Scientist: The target is a glyoxalase family protein from an unclassified Carnobacterium, and the binder is a nanobody.

Target sequence: MKNTINIGLYVENVEENASFWKQYLKAKEIERIELGNFVAITLEVSPYCHFQLLDIDFIREQSPEVADNKPSILIHTPIFAEIHDQLEKDHYYTGEYVYQGDFRTFNFKDNAGDYYAVREMN

Starting nanobody: QLQLVESGGGLVQAGGSLRLSCTASGSALIMGWFRQGPGKEREFVASIEIKSGITYYADSVKGRFTISRDNAKNTLYLQMNSLKSEDTAVYYCAAFSFDASSWNSDHWGKGTRVTVSS

The two are predicted to dock like this:
Amino acid sequence: MKNTINIGLYVENVEENASFWKQYLKAKEIERIELGNFVAITLEVSPYCHFQLLDIDFIREQSPEVADNKPSILIHTPIFAEIHDQLEKDHYYTGEYVYQGDFRTFNFKDNAGDYYAVREMN
Amino acid sequence: QLQLVESGGGLVQAGGSLRLSCTASGSALIMGWFRQGPGKEREFVASIEIKSGITYYADSVKGRFTISRDNAKNTLYLQMNSLKSEDTAVYYCAAFSFDASSWNSDHWGKGTRVTVSS
């Protein structure tokens, strides 16, 4: 049995952040719950890794001890250049390529202003 | 892990009242009710945040339905007054919790049928 990792991302606009990941990382929405104004969206970013998007104000109220957690995420992907070019075209902060021997990396900010890193994978 | 069991459905005349219950086997952060009428998509009815007690209602039920919770019995209630034929549906209890044993975080009951006759 293989472990599955759900990474909680706490943002002010769950729908807009979900759209960002679907567009630029080709993430697939696999679960959604709406209970009044509460919305939670789960995105598959790889077979064993999911982003669980939750409203940050809800998390501040329900579980304040974790609300400010910002995970450091490095995304290994075969669509490295596509992500860079599309983010740059759409005017998101997109860092210059950094060369680390045989591979490149860059960082970017998502639509919520949080930093992520990307590593080239062949 | 979290199991939800609804009860209290039945046949009632328009203008009447029913009280639905949902018993949960564990803890949740928010609980609520959805309904699905004949030939319709499932729609939100009401919800309650467990810690804060804040409630939310669909516009179609405001002033007629009241959601509440008995924390000692771990039971969610929906008091339905002034029932209309449009309220005819299967009513589902739902909950959101952090369940570390699965990547699914929402839970649903099997539903209880409410029929409002004219």

How does the starting design sit?

Colleague: All the structures and binding effects here are computed predictions, not measurements. Numbering runs sequentially along each chain, without an antibody scheme.

The nanobody covers a hydrophobic patch formed by target strand residues I33, L35, F38, A40 and L54 and helix residues F58 and I59. It reaches these through its own L29, I30, F34, F44, F96 and F98. Around them, binder S47 hydrogen-bonds to the backbone of target L35, binder S52 hydrogen-bonds to target E61, and binder Y56 lies against the target loop at G36 and N37. Binder W103 touches target T4 and H50.

Scientist: What does the binder swap L29→A do? That leucine rests on target F58.

Colleague: The mutant comes out ahead in the prediction and becomes the current lead. Alanine keeps target F58 and adds Q62. The pose shifts: binder F96 gains target L35, binder W103 gains target L54, and binder S47 loses its packing against target L35. The smaller side chain may let the nanobody settle more comfortably against the helix.

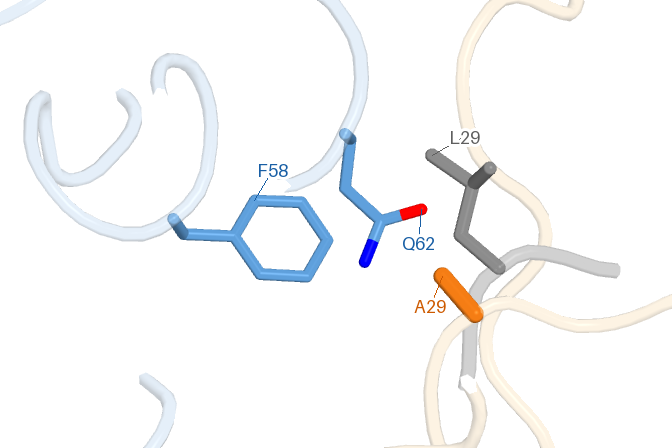
Binder swap L29→A is shown with the old side chain in gray, the new one in orange, and target F58 and Q62 in blue. Each close-up shows one of several predicted models, with close polar atoms joined by dashes; the description keeps to bonds found in a majority of the models.

Scientist: And E49→Y on that lead? The glutamate sits close to target E61.

Colleague: Computed binding goes up, so the swap is kept. Tyrosine hydrogen-bonds to target N37 and lies against both N37 and F58. It probably helps by replacing repulsion between two negative charges with a ring and a hydroxyl that both find partners.

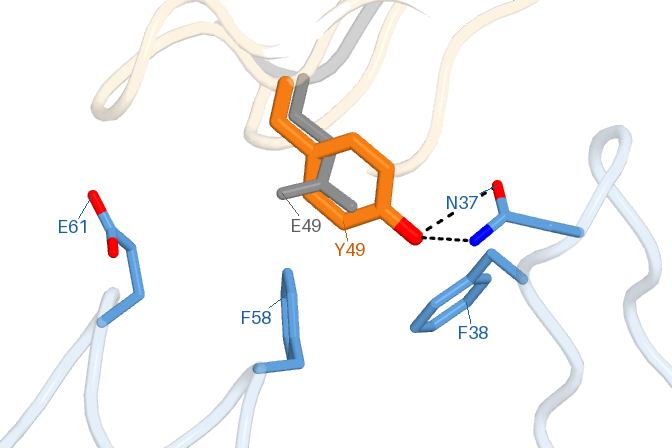
Binder swap E49→Y is shown with target N37, F38, F58 and E61.

Scientist: What about S102→L, where the serine has no steady contact with the target?

Colleague: The prediction is essentially unchanged, and serine stays. Leucine finds no lasting partner either, so its extra hydrophobic surface presumably goes unused.

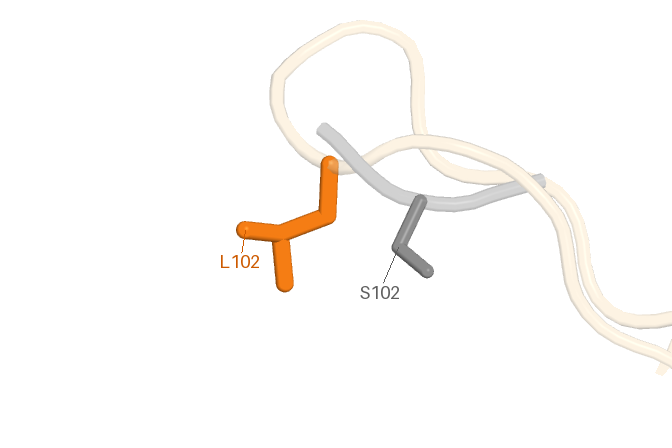
Binder swap S102→L is shown with no target residue close enough to draw.

Scientist: Binder F96 touches target I33, L35, F38, L54 and F58. How does F96→T fare?

Colleague: It underperforms in silico and is dropped. Threonine only grazes target I33, L35 and F38, although binder W103 picks up target I33. A short, partly polar side chain seems to cover this hydrophobic patch poorly.

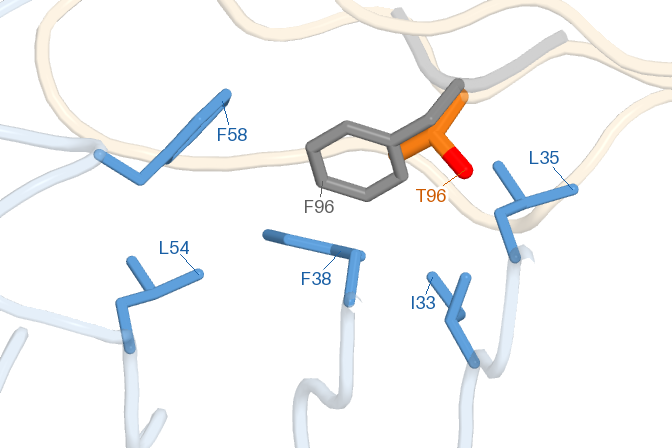
Binder swap F96→T is shown with target I33, L35, F38, L54 and F58.

Scientist: And N104→Q? The asparagine brushes target I33 and Q52.

Colleague: That mutant scores about level with the current lead, so it isn't kept. Glutamine makes faint contact with target E31, and binder K51 gains target Q62. The longer amide apparently trades one marginal contact for another.

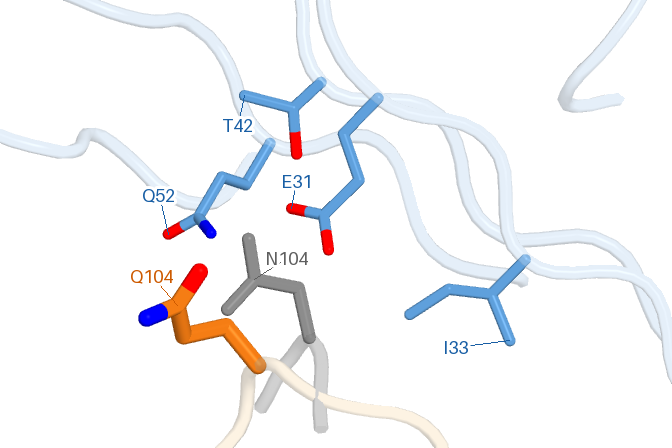
Binder swap N104→Q is shown with target E31, I33, T42 and Q52.

Scientist: Binder Y56 lies against target N37. What happens with Y56→Q?

Colleague: Computed binding holds steady, and tyrosine remains. Glutamine also rests against target N37, which suggests that this contact doesn't require an aromatic ring.

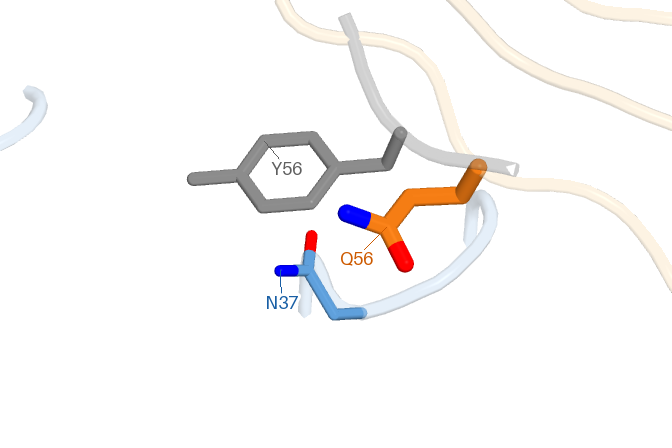
Binder swap Y56→Q is shown with target N37.

Scientist: What about W103→Q + D106→L? In the current lead, the tryptophan only skims target Q52, and the aspartate sits against target I33.

Colleague: The pair outperforms the current lead in silico, and both swaps carry forward. Binder Q103 has no steady target contact, while L106 touches target I33 and L35. Binder F96 lets go of target L35. Replacing a charge with a hydrophobic side chain beside those target residues is a plausible gain, but neither swap appears alone, so the credit can't be assigned.

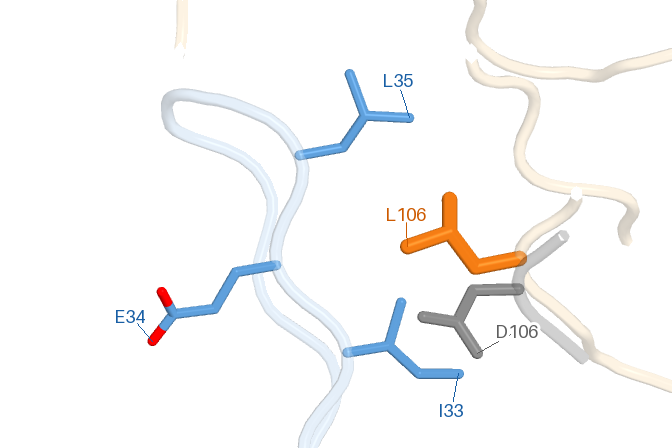
Binder swap D106→L is shown with target I33, E34 and L35.

Scientist: Binder F96 now contacts target I33, F38 and F58. What does F96→S do?

Colleague: It comes out far behind in the prediction and is discarded. Serine scarcely reaches target I33 and L35. Binder I30 loses target F58, and binder Y49 and Y56 lose their hydrogen bonds to target N37. Binder S47 and K51 gain hydrogen bonds to the target backbone, but these evidently don't compensate. Removing hydrophobic bulk here appears to unsettle the surrounding interface too.

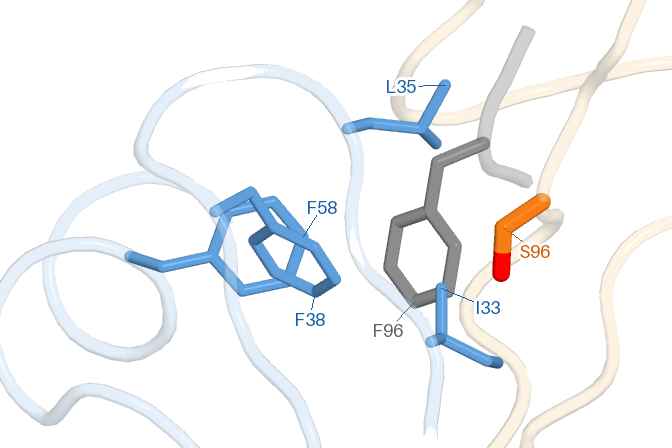
Binder swap F96→S is shown with target I33, L35, F38 and F58.

Scientist: And I30→V? The isoleucine meets target L35, F38 and F58.

Colleague: The prediction hardly moves, so isoleucine stays. Valine keeps the same partners, and binder F96 gains target L54. Either branched hydrophobic side chain seems adequate.

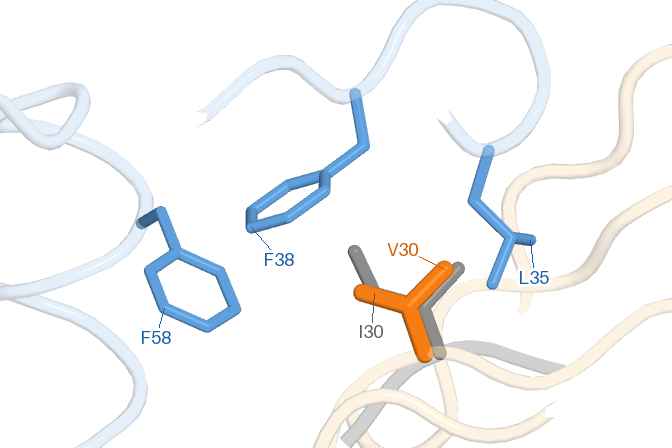
Binder swap I30→V is shown with target L35, F38 and F58.

Scientist: How about F96→L, replacing the ring that touches target I33, F38 and F58?

Colleague: This mutant is a better predicted binder and becomes the current lead. Leucine keeps target F38 and F58 but gives up I33. Elsewhere, the backbone of binder K51 gains a hydrogen bond to target E61, and binder F44 loses target L35. Leucine may supply the hydrophobic bulk that threonine and serine lack while fitting more easily than the ring.

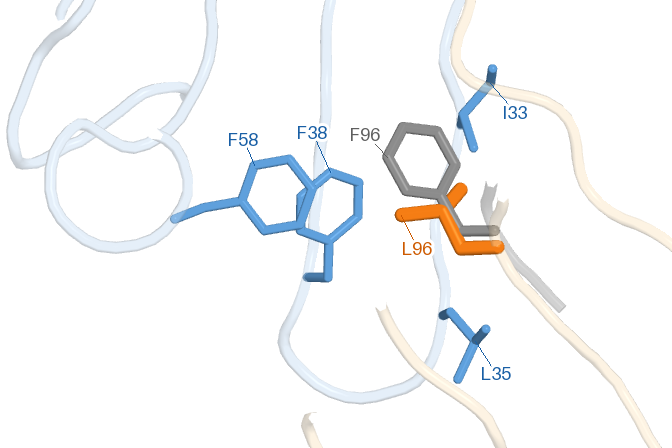
Binder swap F96→L is shown with target I33, L35, F38 and F58.

Scientist: What does F98→L do? That ring sits among target L54, F58, I59 and Q62.

Colleague: Computed binding goes down, and phenylalanine is retained. Leucine holds only target Q62, and the backbone bond from binder K51 to target E61 disappears. This position probably needs the ring's reach to meet the hydrophobic residues of both strand and helix.

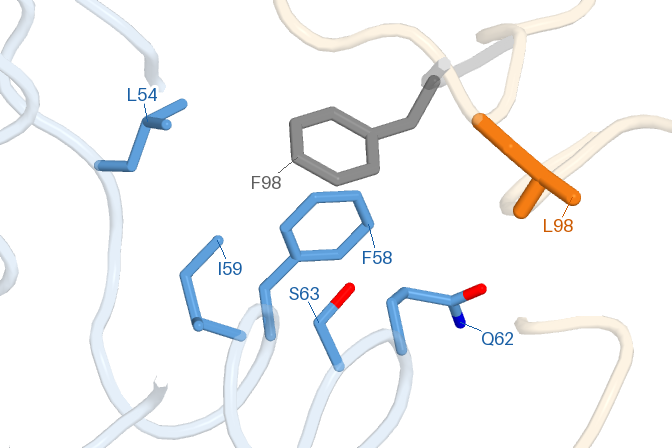
Binder swap F98→L is shown with target L54, F58, I59, Q62 and S63.

Scientist: Binder G32 is in faint contact with target L35. What about G32→W?

Colleague: It scores far below the current lead, so glycine stays. The prediction can't place this mutant on the target reliably, which leaves no contacts to interpret. Tryptophan might crowd the interface or disturb the nanobody itself, but that is conjecture.

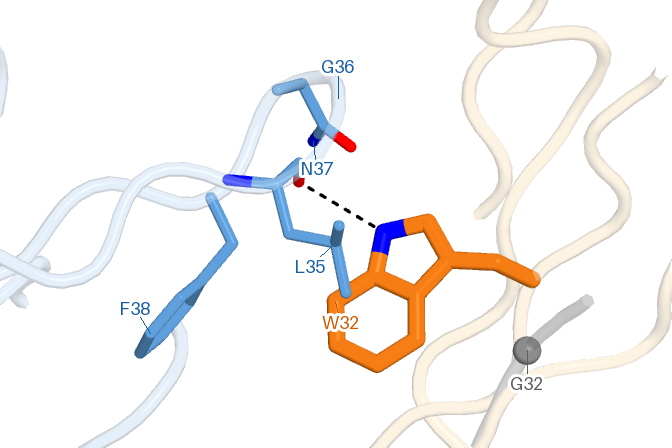
Binder swap G32→W is shown with target L35, G36, N37 and F38.

Scientist: And Y49→F? The tyrosine leans on target N37 and hydrogen-bonds to it.

Colleague: That gives a poorer predicted binder, and it isn't kept. Phenylalanine leaves target N37 and lies against F58 and E61 instead. Since the swap removes only the hydroxyl, the hydrogen bond probably accounts for part of tyrosine's value, beyond getting rid of the original negative charge.

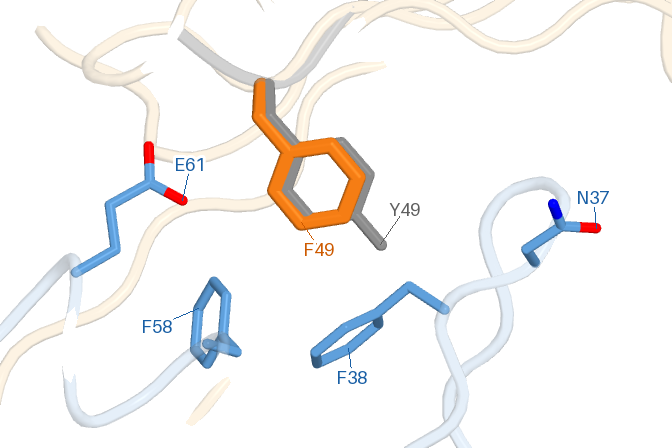
Binder swap Y49→F is shown with target N37, F38, F58 and E61.

Scientist: Binder N104 now rests on target I33. How does N104→L fare?

Colleague: It roughly ties with the current lead in silico, and asparagine remains. Leucine reaches target F38, L54 and F58. That looks like a good chemical match, so the contacts don't explain the lack of gain.

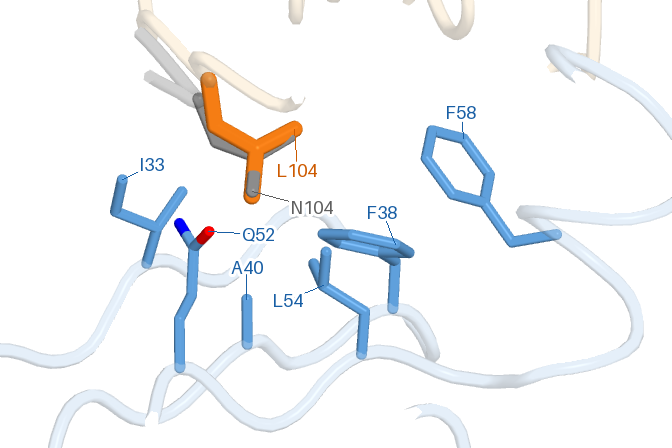
Binder swap N104→L is shown with target I33, F38, A40, Q52, L54 and F58.

Scientist: And N104→W, starting from that same contact with target I33?

Colleague: The mutant comes out behind in the prediction and is set aside. Tryptophan touches target I33, A40 and L54, but binder L96 loses target F58 and binder K51 loses its backbone bond to target E61. The large ring may make room for itself at its neighbors' expense.

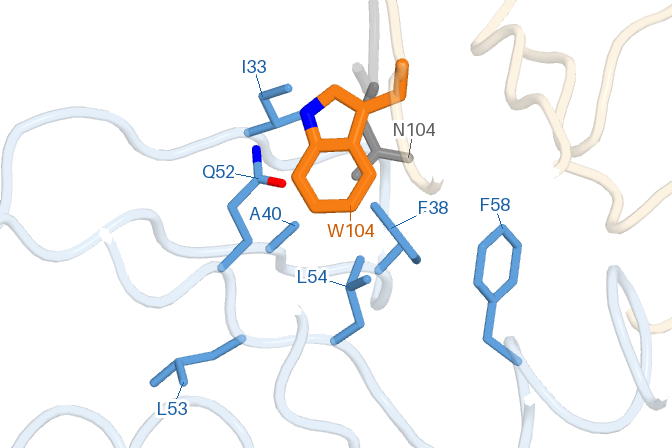
Binder swap N104→W is shown with target I33, F38, A40, Q52, L53, L54 and F58.

Scientist: What about I50→K? The isoleucine has no consistent partner on the target.

Colleague: It scores below the current lead, so isoleucine stays. Lysine has no steady partner either, and the backbone bond from binder K51 to target E61 is lost. Direct contacts don't explain this, though isoleucine may help support the adjoining binder loop.

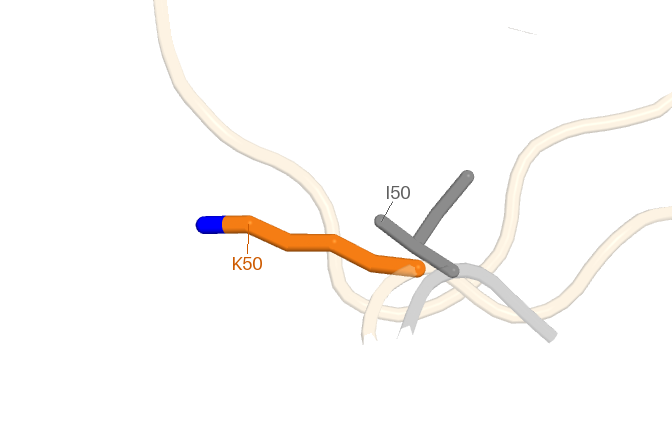
Binder swap I50→K is shown with no target residue near enough to draw.

Scientist: Binder L96 sits against target F38 and F58. What happens with L96→W?

Colleague: Computed binding goes down sharply, and leucine is retained. Tryptophan touches target I33, F38, L54 and F58, and binder F44 regains target L35. Binder K51 exchanges its backbone bond to target E61 for a hydrogen bond to the backbone of target Q62. Despite the broader contact, the ring is probably too bulky to fit well.

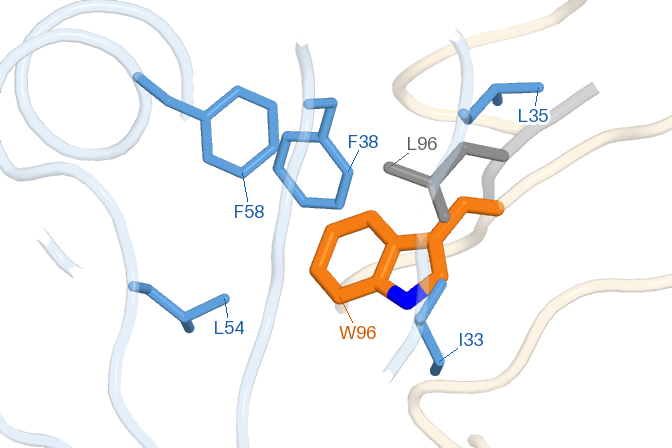
Binder swap L96→W is shown with target I33, L35, F38, L54 and F58.

Scientist: And K51→Y + F98→V? The lysine touches target E61 and bonds to it through its own backbone, while the phenylalanine meets target L54, F58, I59 and Q62.

Colleague: This is a far poorer predicted binder, and neither swap is kept. Binder Y51 only brushes target E61 and Q62, and binder V98 scarcely reaches target Q62. Losing the phenylalanine plausibly contributes, given F98→L, but the effects of the two swaps can't be separated.

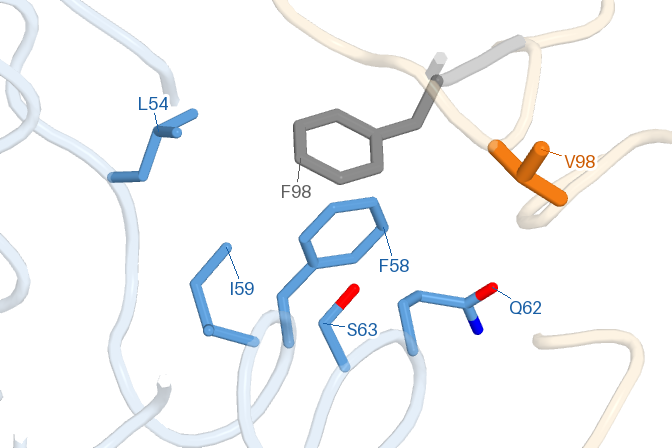
Binder swap F98→V is shown with target L54, F58, I59, Q62 and S63.

Scientist: Which design is best overall?

Colleague: The one carrying L29→A + E49→Y + F96→L + W103→Q + D106→L. It comes out far ahead of the start in the prediction, with moderate confidence in its modelled interface.

Final nanobody: QLQLVESGGGLVQAGGSLRLSCTASGSAAIMGWFRQGPGKEREFVASIYIKSGITYYADSVKGRFTISRDNAKNTLYLQMNSLKSEDTAVYYCAALSFDASSQNSLHWGKGTRVTVSS

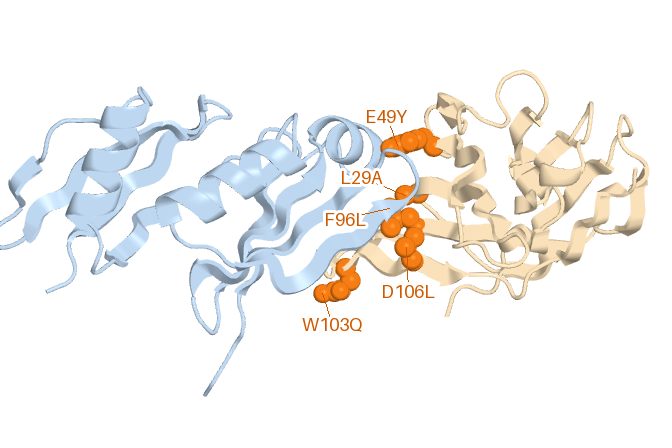
The whole final complex is shown with the target in pale blue, the binder in pale orange, and side chains that differ from the start as orange spheres.

Scientist: So what does this target want from a binder?

Colleague: The predictions favor well-fitted hydrophobic cover for target L35, F38, L54, F58 and I59. On the binder, that means a small alanine at 29, isoleucine or valine at 30, a medium-sized leucine at 96 and a phenylalanine ring at 98. Leucine at 106, beside target L35, is favored together with glutamine at 103.

Around that patch, they favor hydrogen bonds to target N37 and E61. Binder Y49 offers its hydroxyl to the first, while binder S52 and the backbone of K51 engage the second. Binder position 56 accepts tyrosine or glutamine, and 104 accepts asparagine, glutamine or leucine.

On the binder, the predictions argue against glutamate or phenylalanine at 49, small polar residues at 96, a smaller aliphatic side chain at 98, lysine at 50, and tryptophan at 32, 96 or 104. Touching more of this target doesn't reliably improve predicted binding, so each side chain should be sized to its own position.